# Nanobody mutations against a macro domain-containing protein

A tryptophan on a helix of the target, a macro domain-containing protein, lay among charged side chains at the site covered by this 117-residue nanobody. Every verdict on binding here was computed from predicted structures, and nothing was measured.

Target sequence: MQFPTPPTGTIFVFGSNLAGRHGKGAALTAVRRHGAIPGQGEGLQGQSYGIPTKDERIATLSLDRIEWHVIRFVEFAIDNPQLRFFVTRIGCGLAGYDDDEIAPFFKDAPENCMLPAGWRS

Starting nanobody: EVQLVESGGGLVQPGRSLTLSCAASGSDVSRYEMGWYRQAPGKQRELVAAILRGHSSYADSVKGRFTISRDNAKNSIYLQMNSLRPEDTALYYCARVPTGGPNLPYWGQGTQVTVSS

Predicted structure:
Amino acid sequence: MQFPTPPTGTIFVFGSNLAGRHGKGAALTAVRRHGAIPGQGEGLQGQSYGIPTKDERIATLSLDRIEWHVIRFVEFAIDNPQLRFFVTRIGCGLAGYDDDEIAPFFKDAPENCMLPAGWRS
Amino acid sequence: EVQLVESGGGLVQPGRSLTLSCAASGSDVSRYEMGWYRQAPGKQRELVAAILRGHSSYADSVKGRFTISRDNAKNSIYLQMNSLRPEDTALYYCARVPTGGPNLPYWGQGTQVTVSS
């Protein structure tokens, strides 16, 4: 699976696991291209931001747990209007959730967040 | 500057209840993740409960017994602790968790809870 190249200077927002084992999917791309830090599961790392969607054992988190981490991201984005965020379809790849289950968590995302197609409406 | 002041700790018998309070100044508790952490002698500080916007989370060991709440008008958070057990004995800290990374929380001074016969 290939991810779109984010605009220069944007923060690549990817689905992670709580252990920071960035071995597949968007997390591997984040390590290879965006400076993600092995061992750091959540938050700003290099030119990337990890939103945990899996636990320390790589098992999928419940929607309530993922929502908690998305709210943290949204608050970070609100507090940092000078940054721009390119948000991938977190939770919808290997974690197996539908866009309709995850997209509502981003309802309060500020304008500096570039959300996946169809997630803002 | 951010200041967090905890109160409400004490010595109680097992099975009883306590309410901890944390008054914040220099920061709006409604805008940030706020939490209660605890540290027992010889153990690492651990998360007990957290509140962010309208959502709460709890450590498994306290789920169903403890409730975190927030009063935005008083710029305060609370921890209602029911059915206290000796293993809940610890120094309890209020924290404001910085968003967006591994940055250290702003900590209060702590309030001691001792659960003993």

Residues are numbered sequentially along each chain, without an antibody numbering scheme. At the start, binder E33 in CDR1 and A50, L52 and H55 in CDR2 surrounded that tryptophan, target W68. Binder R31, E33 and R53 formed salt bridges, and G100 in CDR3 made a backbone hydrogen bond with target L44. Each step mutated the incumbent, the best design up to that point.

## 1. H55→V

Engineered into the starting design, H55→V loosened predicted binding. The CDR2 histidine had hydrogen-bonded to target E67 and rested against E67, W68 and I71. Valine is shorter and its side chain cannot hydrogen-bond, which may explain the loss, but the variant could not be placed reliably on the target. The mutation was dropped.

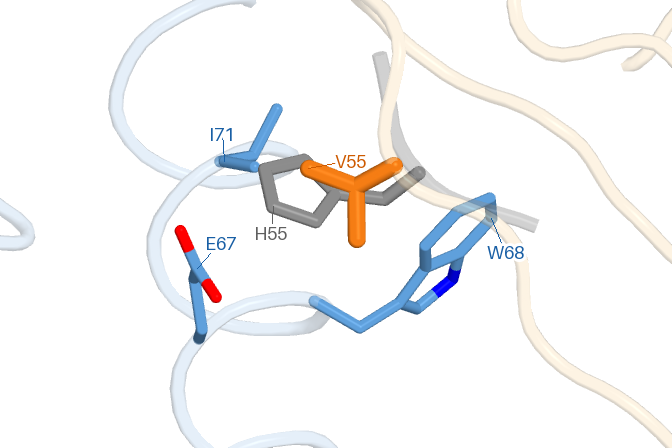
H55→V beside target E67, W68 and I71, with the old side chain gray, the new one orange and target residues blue. Here and below, any dashes link polar atoms that lie close in one sampled model; the text counts only contacts that most of the models share.

## 2. R31→Y + G100→D

R31→Y + G100→D left predicted binding about where it was. In CDR1, the tyrosine gave up a salt bridge to target D79 and found no lasting partner. In CDR3, the aspartate only grazed target L44, without the backbone hydrogen bond. A new hydrogen bond from binder E33 to target W68 may have compensated. The start remained the incumbent.

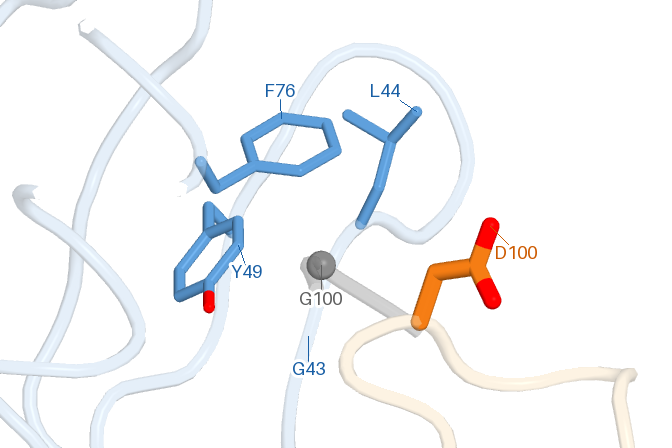
G100→D with target G43, L44, Y49 and F76.

## 3. L52→F + G100→L

The modelled interface for L52→F + G100→L was likely equal to the incumbent's. L52 had leaned on target W68, I71 and R72, whereas phenylalanine met W68 and E75. L100 traded the backbone bond with target L44 for nonpolar contact with F76. Binder E33 gained a hydrogen bond to target W68, and binder K63 a salt bridge to target D64, though the like-charged binder D60 also drew close. Gains and losses may have cancelled, and neither mutation was kept.

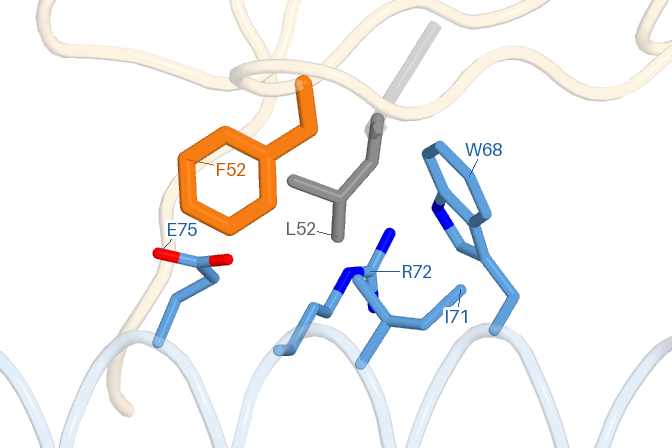
L52→F with target W68, I71, R72 and E75.

## 4. S56→T + S57→F

In terms of predicted binding, S56→T + S57→F was a large improvement over the incumbent. Both CDR2 serines had only brushed target W68, as T56 still did. F57, however, lay against target D64, R65 and W68. An aromatic ring can cover far more of a tryptophan than serine can, so F57 was the likelier cause, although neither mutation was tried alone.

The E33, K63 and D60 contacts of step 3 reappeared, and binder L52 lost its packing with target I71. This variant became the incumbent.

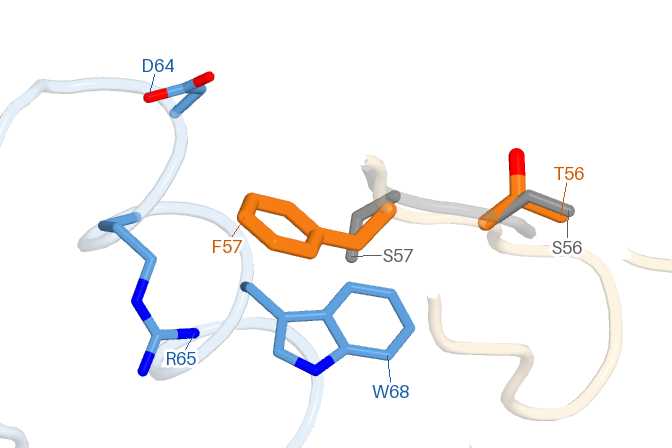
S56→T + S57→F with target D64, R65 and W68, the old binder laid onto the new pose.

## 5. A50→W + F57→E

Built into the new incumbent, A50→W + F57→E sharply weakened predicted binding, and no trustworthy pose emerged. Both original residues had touched target W68. Tryptophan may have overfilled the space that suited alanine, while glutamate removed the aromatic ring and would have brought negative charge near target D64. The pair was discarded.

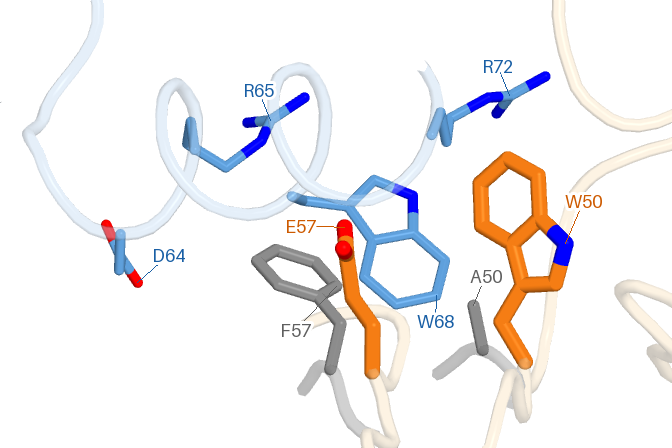
A50→W + F57→E with target D64, R65, W68 and R72.

## 6. E33→Q + F57→A

E33→Q + F57→A was worth a look, because it greatly impaired modelled binding. Q33 stayed against target W68 but lost the hydrogen bond to it, and the salt bridge with target R72 became a hydrogen bond. A57 held none of the phenylalanine's contacts. In CDR3, the P98 backbone gained a hydrogen bond to target R72, and P102 left target Q40. The missing charge, the missing ring or both could have been responsible, and the incumbent stood.

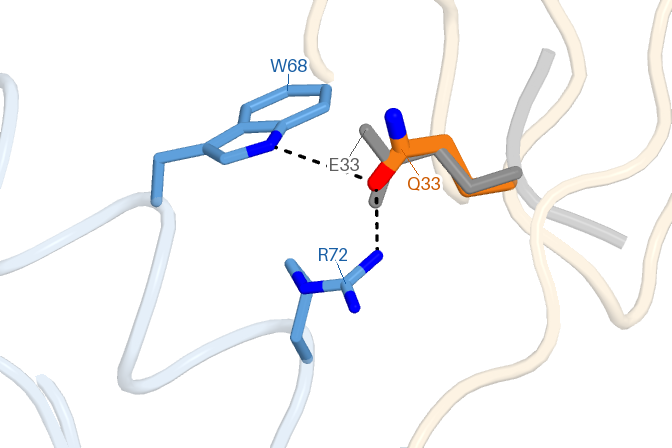
E33→Q with target W68 and R72.

## 7. A50→I + R53→Y

The computed interface for A50→I + R53→Y was likely far worse than the incumbent's, and its pose was uncertain. In the incumbent, R53 formed salt bridges with target E75 and D79, which a neutral tyrosine cannot do. Branched isoleucine may also have crowded target W68. Neither mutation was carried forward.

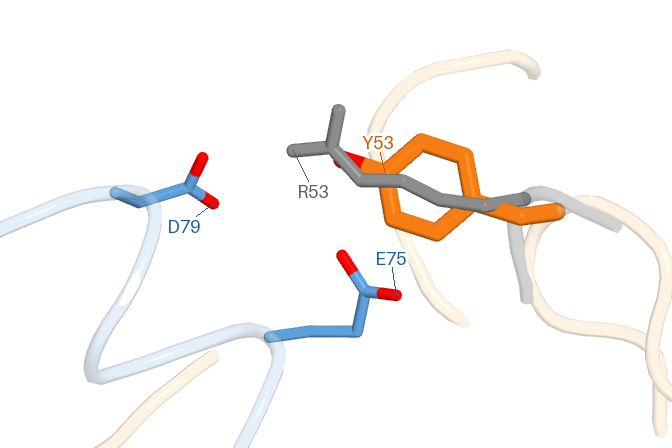
R53→Y with target E75 and D79.

## 8. A50→F + P102→L

For predicted binding, A50→F + P102→L was a large setback, and the pair was dropped. F50 still touched target W68, while L102 lost the proline's contact with target Q40. These modest contact changes did not explain so large a decline. Crowding at position 50 or a floppier CDR3 without its proline were both possible.

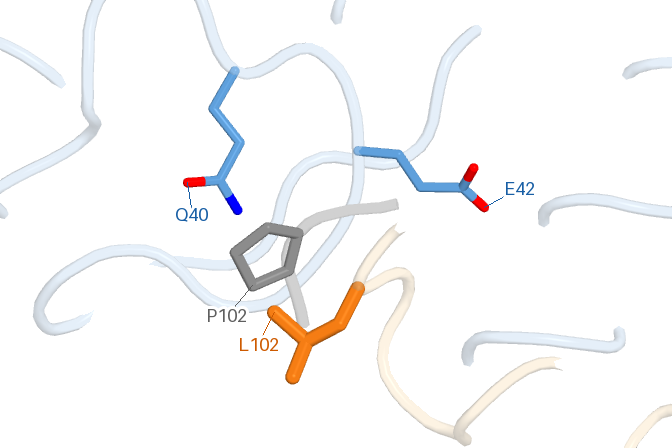
P102→L with target Q40 and E42.

## 9. I51→V

Introduced into the incumbent, I51→V preserved predicted binding. Both side chains made only glancing contact with target W68, so trimming one carbon from this CDR2 residue apparently changed little at the interface. The incumbent kept I51.

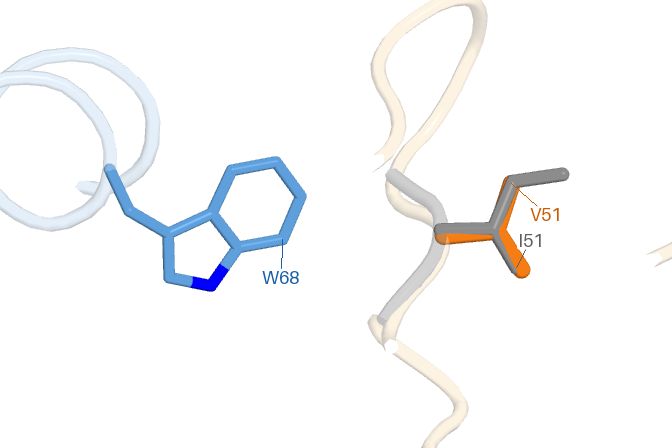
I51→V with target W68.

## 10. H55→L + F57→Y

H55→L + F57→Y impaired modelled binding. H55 had lain against target W68 and I71, whereas leucine met E67 and W68. Y57 differed by just a hydroxyl, yet kept only target W68 of its three partners. Binder R31 gained salt bridges to target E75 and D79, and binder Y32 a hydrogen bond to D79, while L52 and R53 in CDR2 lost packing along the helix. The added polar contacts apparently did not repay that loss, and the incumbent stayed.

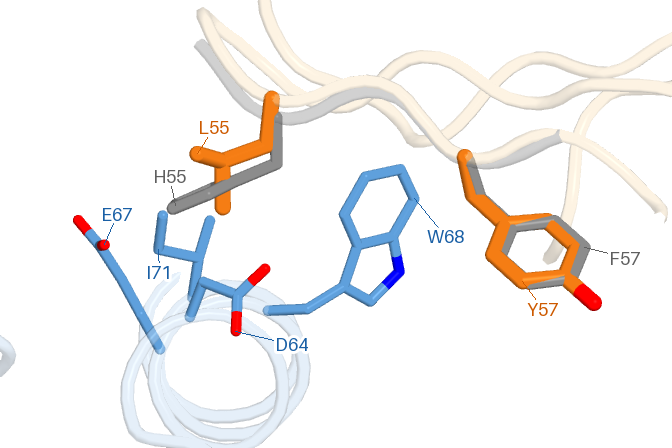
H55→L + F57→Y with target D64, E67, W68 and I71, the old binder laid onto the new pose.

## 11. G100→R + G101→S

The predicted interface for G100→R + G101→S was likely worse than the incumbent's. R100 lost the backbone bond to target L44 and merely skimmed Q40, E42 and L44. S101 engaged that target loop as lightly as glycine had. Glycine allows backbone shapes that other residues disfavor, so the pair may have altered CDR3 without adding useful packing. It was not kept.

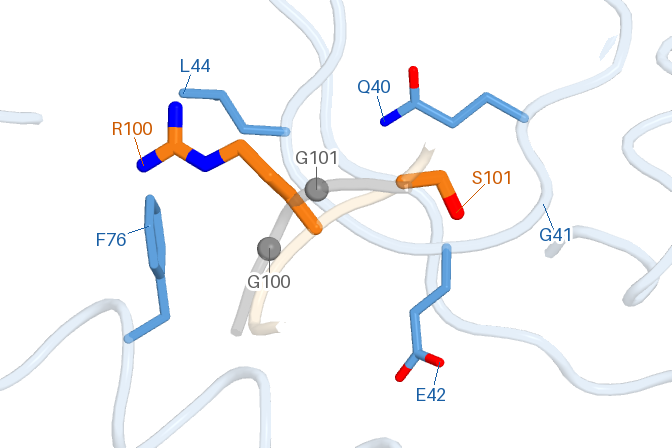
G100→R + G101→S with target Q40, G41, E42, L44 and F76, the old binder laid onto the new pose.

## 12. F57→W + G100→V

In terms of computed binding, F57→W + G100→V fell far behind the incumbent. W57 stayed on target W68 and hydrogen-bonded to D64, but no longer packed against D64 or R65. V100 exchanged the backbone bond with target L44 for contact with F76. Binder K63 and D60 both lost their contacts with target D64. A similar exchange at position 100 had been tolerated in step 3, which cast suspicion on the larger ring without isolating it. Both mutations were dropped.

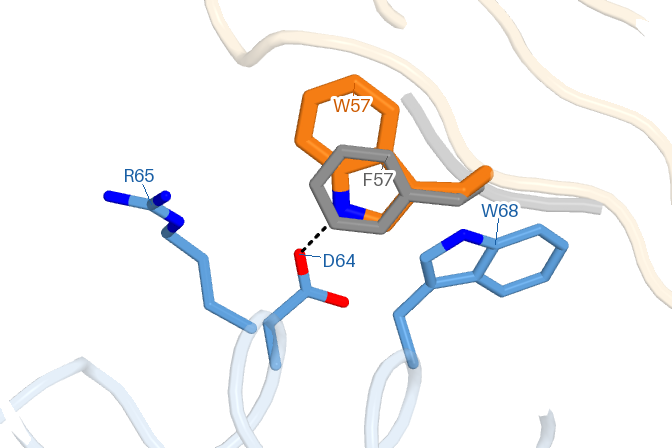
F57→W with target D64, R65 and W68.

## 13. L52→W

Engineered into the incumbent, L52→W greatly loosened predicted binding and left no dependable pose. Leucine had nestled among target W68, R72 and E75. Phenylalanine had been tolerated here in the paired step 3, so the greater bulk of tryptophan was a likelier problem than aromatic character. L52 was retained.

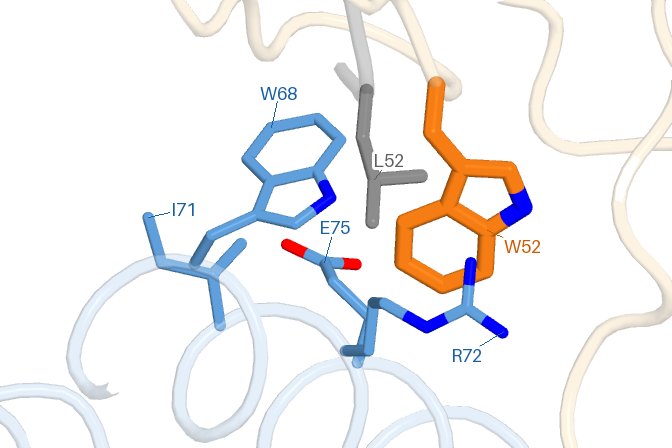
L52→W with target W68, I71, R72 and E75.

## 14. T99→L

T99→L was worth a look, because it improved modelled binding. The CDR3 threonine had rested on target F76, whereas leucine reached R72 and E75. Those charged residues have nonpolar stems, which a longer hydrophobic side chain could plausibly cover. As the only mutation, L99 accounted for the gain, and it joined the incumbent.

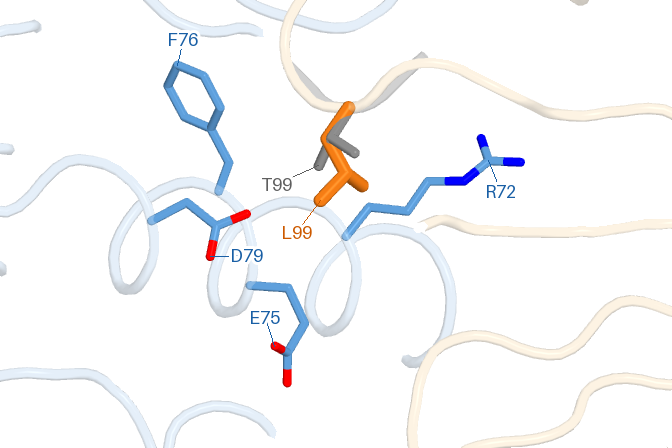
T99→L with target R72, E75, F76 and D79.

## 15. E33→V + I51→N

The computed interface for E33→V + I51→N was likely far worse than the incumbent's, with no reliable placement on the target. E33 had touched target W68 and paired with R72, a salt bridge unavailable to valine. I51 had scarcely met the target, but a polar replacement might have unsettled the nanobody's own packing. The pair was rejected.

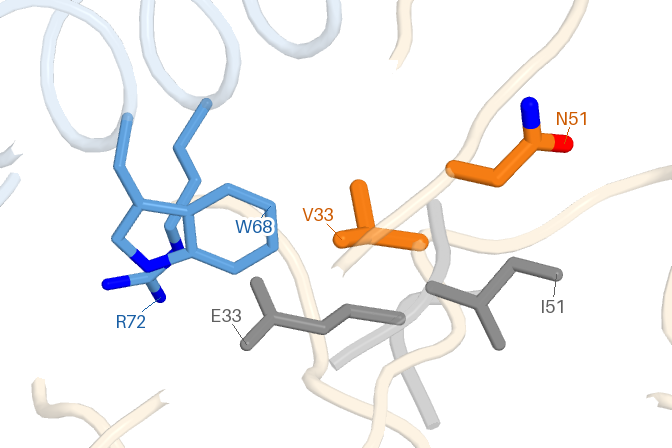
E33→V + I51→N with target W68 and R72.

## 16. D28→T + G101→F

In terms of predicted binding, D28→T + G101→F was an improvement over the incumbent. Position 28 in CDR1 had no persistent target contact before or after. G101 had only skirted the target's Q40–L44 loop, whereas F101 settled on a hydrophobic patch of target F3, P4 and L44. That made F101 the more plausible contributor, though it was not tested alone.

Binder Y37 gained a hydrogen bond to target R72, and binder P102 shifted from target Q40 to E42 and G43. Binder R53 and L99 lost packing on target E75 and R72, respectively. Both mutations were kept.

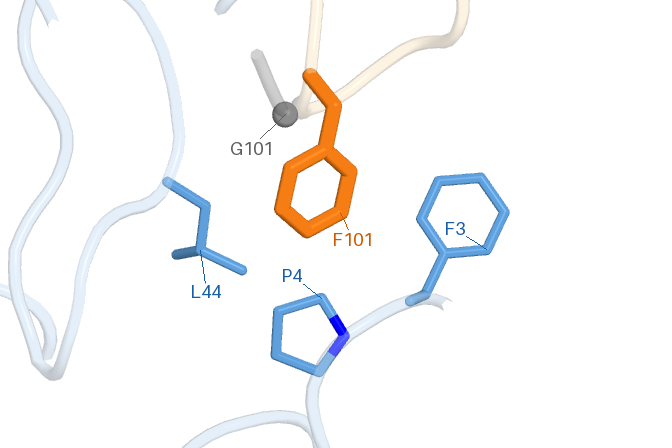
G101→F with target F3, P4 and L44.

## The best design

The step 16 variant ranked highest, with predicted binding far better than the start's and a confidently modelled interface. It carried D28→T + S56→T + S57→F + T99→L + G101→F.

Final nanobody: EVQLVESGGGLVQPGRSLTLSCAASGSTVSRYEMGWYRQAPGKQRELVAAILRGHTFYADSVKGRFTISRDNAKNSIYLQMNSLRPEDTALYYCARVPLGFPNLPYWGQGTQVTVSS

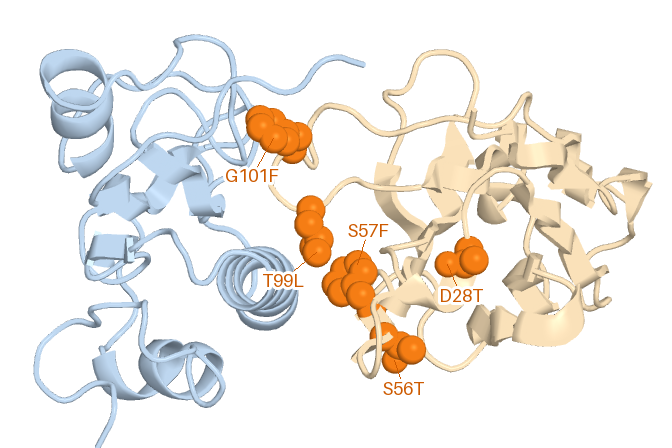
The whole final complex, with the target pale blue, the binder pale orange and side chains that differ from the start as orange spheres.

## What this target wants from a binder

The predictions favored close packing around target W68, supplied by a small A50, a medium-sized nonpolar L52, H55 and a phenylalanine at binder position 57. They also favored complementary charges around this core, with binder E33 facing target R72 and binder R53 facing target E75 and D79.

In CDR3, the favored arrangement put L99 against the target helix and F101 on the target's F3, P4 and L44 patch, with P102 on the adjacent loop. G100 supplied a backbone bond to target L44. Some variants lost it at no net predicted cost, but none of them came out ahead.

The predictions argued most directly against tryptophan at binder position 52. Variants also fared worse with larger residues at 50, uncharged residues at 33 or 53, valine or leucine at 55, or alanine, glutamate, tyrosine or tryptophan in place of F57. Most of these warnings came from paired mutations, so they applied more firmly to the combinations than to any single side chain.